Designing a nanobody against a MoaD/ThiS family protein

Our target is a MoaD/ThiS family protein from Halobacteria.

Target sequence: MVGHQTQNHFGRTATSRRGRRLQTMEVHFDFFGPMRDAVGRKRVTRTFDGTTTVDAALESLCVAFDGLTDHLRDDDGGWTRQVTVTVDGTNVRQLDGYGTTLSDGDVVRLAPPVVGG

Starting nanobody: EVQLVESGGGLVQPGGSLRLSCAASGFTSSNGFMAWYRQAPGKGRELVAGIINNVQTHYADSVKGRFTISRDNAKNTLYLQMNSLRPEDTAVYYCAARPLGSGWGRSSPIYWGQGTLVTVSS

In silico complex, binder last:
Amino acid sequence: MVGHQTQNHFGRTATSRRGRRLQTMEVHFDFFGPMRDAVGRKRVTRTFDGTTTVDAALESLCVAFDGLTDHLRDDDGGWTRQVTVTVDGTNVRQLDGYGTTLSDGDVVRLAPPVVGG
Amino acid sequence: EVQLVESGGGLVQPGGSLRLSCAASGFTSSNGFMAWYRQAPGKGRELVAGIINNVQTHYADSVKGRFTISRDNAKNTLYLQMNSLRPEDTAVYYCAARPLGSGWGRSSPIYWGQGTLVTVSS
């Protein structure tokens, strides 16, 4: 164990209340622009069983909300580069891209391309 | 190289059952997106059922309660159990996969199998 003390900082053991699985996690998705219109609301919360990534989370959204596919996917079925994806305010391009691991309570924001400058 | 090979299609009477299989190879991450799509004559390809991260399943409204998607990670095989089949389920069924993206911010394309024909008819 090198360097900093890294355990529990703002943490709460919210998952212990259920008594079944300590590995379930919730991720909150905030939608902006056309994606918000396609989903019909600003925020959707999805539960994942065990560790997940941005990649898997976006798949879950596209399966659940047909209207998102045209906004999130390129013609070959991969993810478009025109949507900004952030995890707790940090653009995934500054993290591990679509392979970025998500944690319980993370907020993933999906925003349309920035038009400006 | 990702390869998907479907099997299990055939002719069945209304009310009958079929189980489709999709053997995957070249797919080193078993935690990605896998799904069954179908395409009826003269129609577009539509999602039937998907499984994400081995635990989250989703179904088209037209098949809920009748179809069950599942995955055997040890065999790297995706299944679709189809019960209470109806003539409108007649279609070519395709296995699809999108491996987890790695690194550099590029994501994988969706890969498709060759399809297996399901005909529901008297």

Every structure and binding outcome here is computed rather than measured.

We begin with F33Y in the nanobody's CDR1 and G101P in its CDR3, numbering each chain sequentially. F33 rests against the target's E59 and V63, and G101 makes a backbone hydrogen bond to the target's D55. Binding under these swaps is predicted to be severely impaired. No reliable pose emerges. Proline lacks a backbone NH and may break that bond, but the tyrosine could also be responsible.

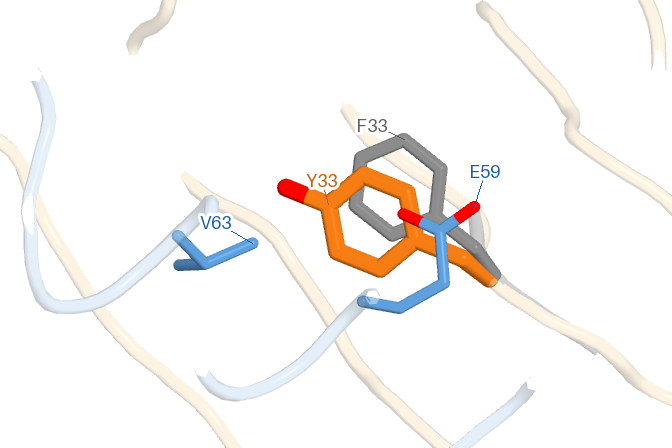
F33Y overlaid on the earlier pose, with the old side chain gray, the new one orange, and target E59 and V63 blue. Each close-up shows one of several predicted models, with close polar atoms joined by dashes; the text goes by what most predictions agree on, which may be fewer bonds.

Next comes L100V in CDR3, where the leucine lies against the target's D55 and A56. The predicted effect on binding is negative. The mutant cannot be placed with confidence; perhaps the shorter valine fails to reach that helix.

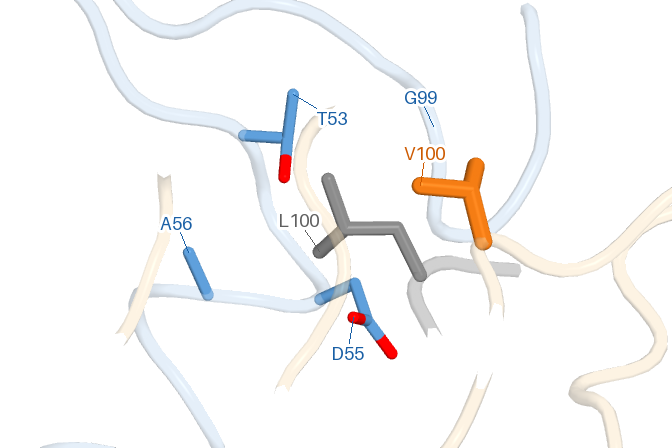
L100V beside target T53, D55, A56 and G99.

Now take R98K and S107T, both in CDR3. R98 forms salt bridges with the target's D55 and E59 and leans on its W79, while S107 touches W79 and hydrogen-bonds to its backbone. Predicted binding deteriorates sharply versus the current lead, still our starting design. The pose is uncertain. Lysine keeps the charge but may span two carboxylates less well, and threonine's methyl might crowd W79.

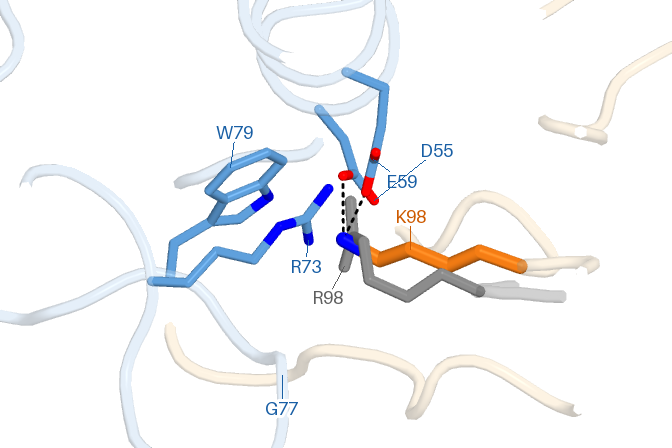
R98K among target D55, E59, R73, G77 and W79.

T57A changes a CDR2 residue that makes no lasting contact with the target. Predicted binding under this swap is greatly improved, and the mutant becomes the current lead. A57 makes no lasting contact either, but its neighbours change partners. The binder's N54 gains hydrogen bonds to the backbones of target D49 and T51, and its V55 replaces Q56 against target F48. The benefit is probably indirect, with alanine letting the loop settle differently.

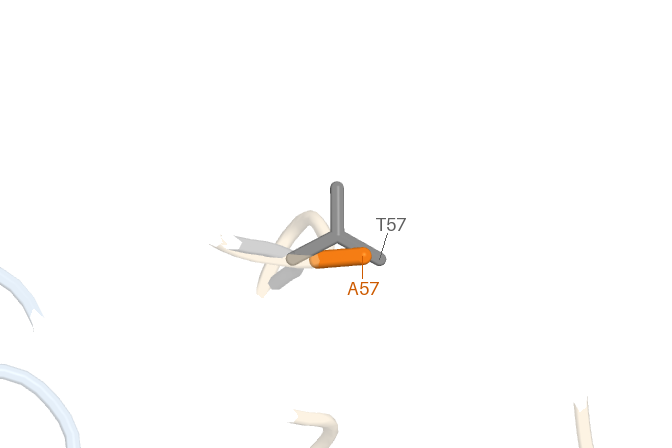
T57A, with no target residue near enough to draw.

On that background we try F33K and R98N, replacing the ring against target E59 and V63 and the arginine bridging target D55 and E59. The computed effect on binding is strongly negative. We get no dependable pose. Losing either the aromatic surface or the salt bridges could account for it.

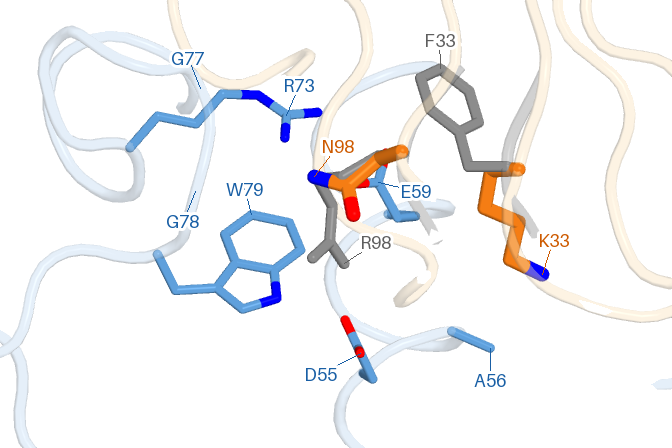
R98N and F33K overlaid on the earlier pose, near target D55, E59, R73 and W79.

G101A adds a methyl group where the binder's backbone bonds to target D55. Modelled binding falls far below the current lead. With no trustworthy pose, we can only suggest that this loop, as it stands, needs glycine's flexibility or small size.

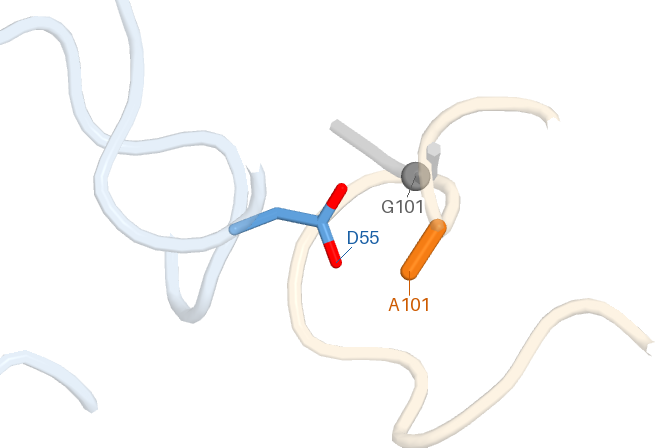
G101A beside target D55.

In CDR2, H58F replaces a histidine that touches the target's V63 and A64 and hydrogen-bonds to the V63 backbone. Binding under H58F is predicted to be badly impaired. Its placement is unresolved, but phenylalanine's ring cannot make that hydrogen bond, which is a likely cost.

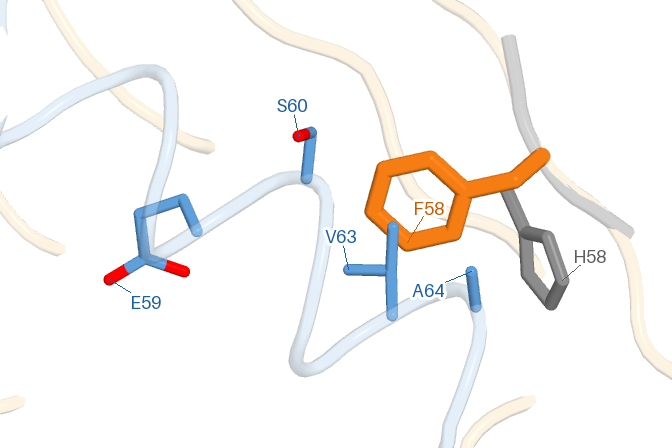
H58F overlaid on the earlier pose, near target E59, S60, V63 and A64.

Now pair H58F with R106G, which removes a CDR3 arginine that only grazes the target's R81. The predicted effect is strongly negative. No convincing pose appears, and losing the histidine may be explanation enough.

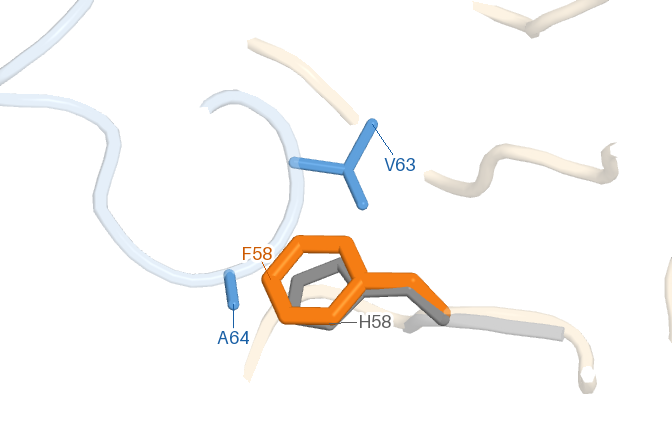
H58F overlaid on the earlier pose, beside target V63 and A64.

The next mutant combines G101A with W104G in CDR3. G101 bonds to target D55, while W104 lies against target L95 and D96 and hydrogen-bonds to the L95 backbone. Predicted binding improves over the current lead, so both swaps are carried forward. A101 keeps the D55 bond and adds contact with target D55 and Y98. G104 merely brushes D96, and the binder's N54 loses its bond to target D49. Since G101A alone fares so poorly, removing the tryptophan may free the loop to accommodate alanine. We have no mutant with W104G by itself.

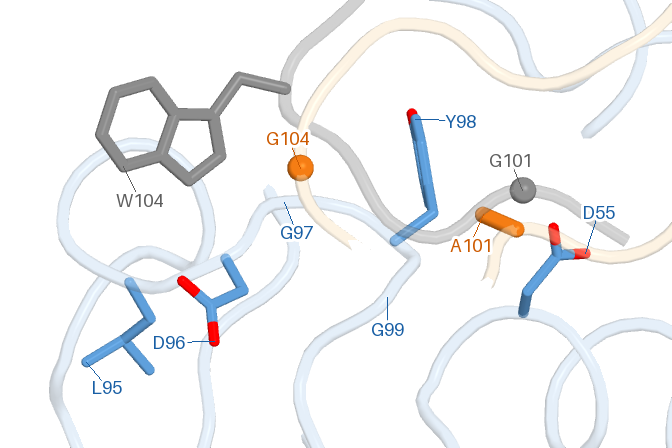
G101A and W104G near target D55, L95, D96 and Y98.

Staying in CDR3, we try L100T and G105F. The leucine sits on target D55 and A56, and the glycine skims target D96 and Y98. Binding under this pair is expected to be heavily impaired. The pose is unclear. Threonine may cover too little of the helix, or phenylalanine may strain the loop.

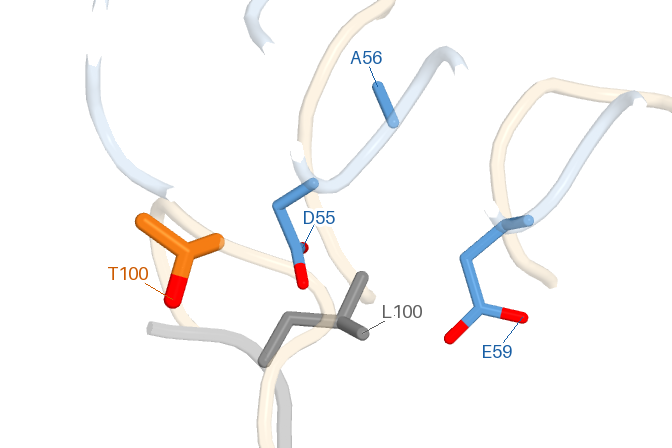
L100T beside target D55, A56 and E59.

I52V shortens a CDR2 side chain lying across target A56, E59 and S60, and R98G removes the arginine paired with target D55 and E59. Their modelled effect on binding is strongly negative. There is no reliable structure to inspect. The missing salt bridges are a plausible cause, though the smaller valine may contribute.

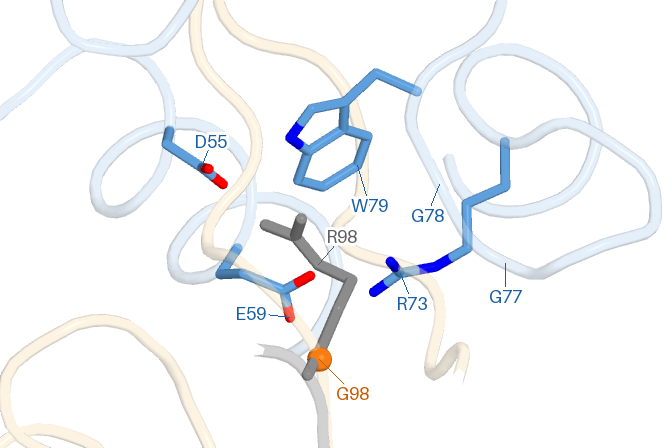
R98G overlaid on the earlier pose, near target D55, E59, R73 and W79.

Consider L100S with I110L. L100 covers target D55 and A56; I110, also in CDR3, touches target R73 and G77 and shares a backbone hydrogen bond with target D76. Predicted binding deteriorates steeply versus the current lead. S100 hardly reaches D55, and L110 keeps D76 and G77 but loses R73. The binder's H58 and A101 lose their hydrogen bonds to V63 and D55, although CDR2 gains contacts with target R46, T47 and F48. A small polar residue at 100 may loosen the hold along the helix, but we cannot separate the two swaps.

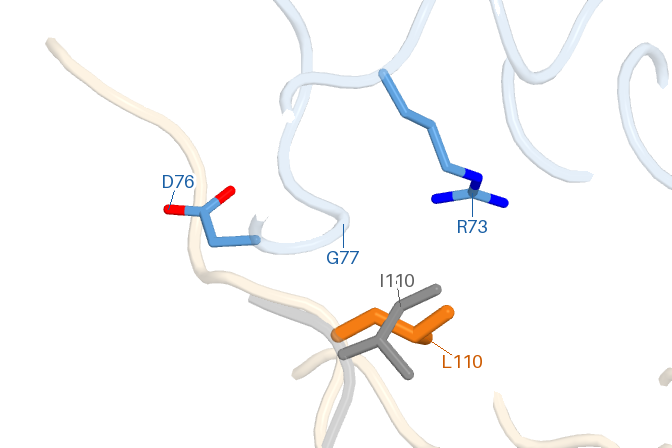
I110L beside target R73, D76 and G77.

Next are A101V and P109R in CDR3. The alanine contacts target D55 and Y98, and the proline rests on target D76. Binding under these swaps is predicted to be greatly impaired. No pose is well supported. Valine may be too bulky here, and proline's rigidity may matter more than a possible charge pair with D76.

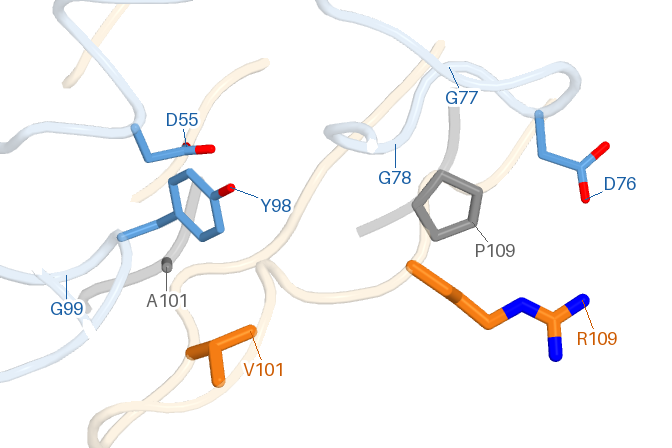
A101V and P109R near target D55, D76, G77 and Y98.

H58F now comes with G104Y. The histidine bonds to the target's V63 backbone, and the glycine just reaches its D96. The computed effect is strongly negative. The mutant finds no settled pose. That fits the loss of the histidine's bond and tells us little about the tyrosine.

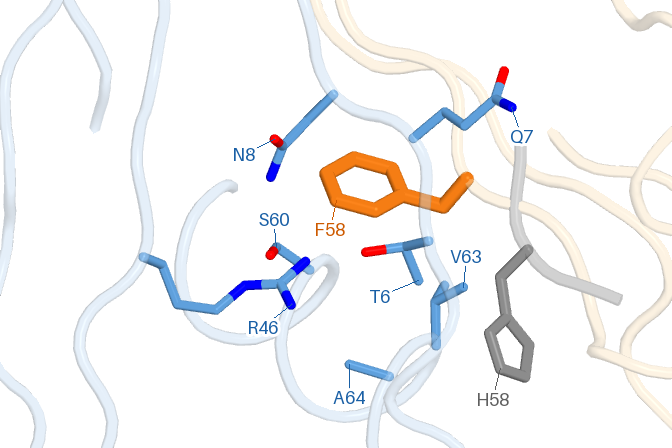
H58F with nearby target residues including R46, S60, V63 and A64.

F33N and A101H replace the ring on target E59 and V63 and the small residue against target D55 and Y98. Modelled binding drops far below the current lead. The new contacts are uncertain, but asparagine offers V63 little nonpolar surface, and histidine may crowd D55.

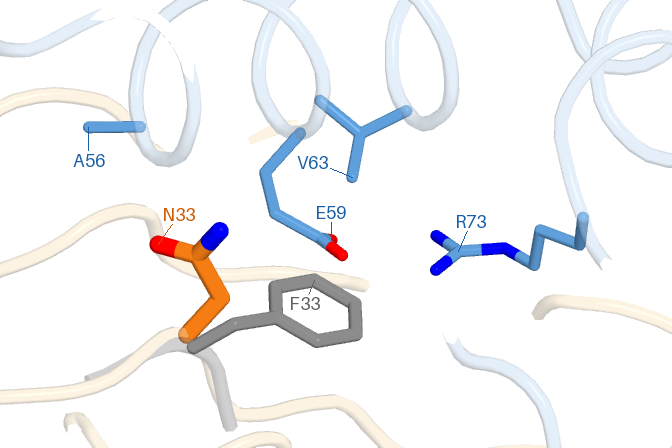
F33N overlaid on the earlier pose, near target A56, E59, V63 and R73.

Now take L100F with I110M. The leucine contacts target D55 and A56, and the isoleucine meets target R73, D76 and G77. Predicted binding under this pair is improved, making it the current lead. F100 keeps both contacts and extends to target E59. M110 retains the D76 backbone bond and the G77 contact, without R73. The binder's R98 and A101 give up some packing but keep their polar bonds. The broader ring may cover the helix better, though the credit belongs to the pair.

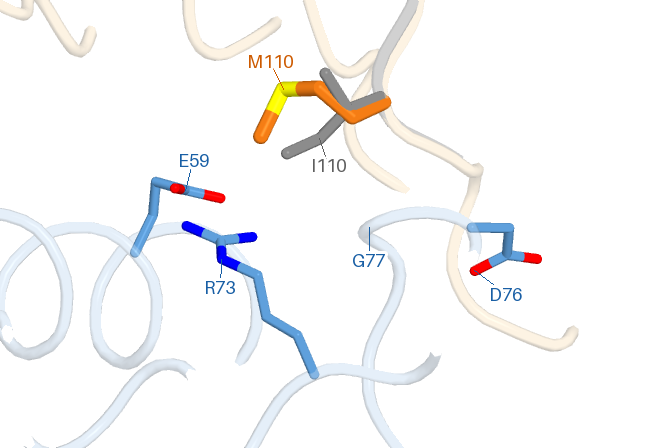
I110M near target E59, R73, D76 and G77.

We then combine H58F with F100L, replacing the histidine bonded to target V63 and the ring spanning target D55, A56 and E59. The predicted effect on binding is strongly negative. The pose shifts: F58 touches target S60 and V63 without the hydrogen bond, and L100 meets target D55 and G99. The binder's F33 loses V63, and its A101 loses the D55 bond. Given its showing alone, H58F probably contributes.

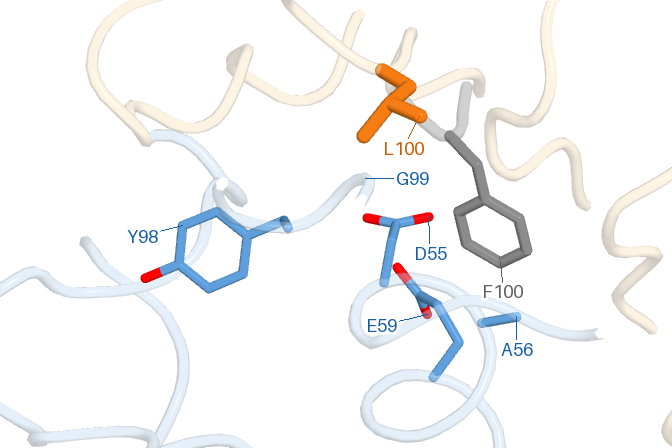
F100L among target D55, A56, E59, Y98 and G99.

The best design overall therefore carries T57A, L100F, G101A, W104G and I110M. It is predicted to bind far better than the start, with a confidently modelled interface.

Final sequence: EVQLVESGGGLVQPGGSLRLSCAASGFTSSNGFMAWYRQAPGKGRELVAGIINNVQAHYADSVKGRFTISRDNAKNTLYLQMNSLRPEDTAVYYCAARPFASGGGRSSPMYWGQGTLVTVSS

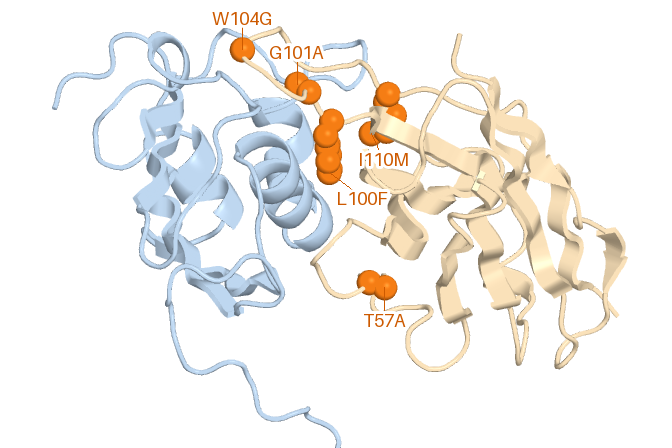
The final complex, with the target pale blue, the binder pale orange and the changed side chains as orange spheres.

So what does this target want? The predictions favor a binder that covers the helical face from D55 to V63. On the nanobody, that means arginine at 98 to pair with both acidic residues, nonpolar surface from F33, I52, F100 and the framework's L47, and histidine at 58 to hydrogen-bond to the target backbone. Alongside, the binder's S107, P109 and M110 hold the target's D76 to W79 loop through packing and bonds to its backbone. Most of these preferences are inferred from contacts and paired swaps, so they remain tentative.

The predictions also favor small residues where the binder's loops may need room: alanine at 57, and alanine at 101 together with glycine at 104. They argue against phenylalanine at 58, short or polar side chains at 100, anything larger than alanine at 101, and replacing F33 or R98.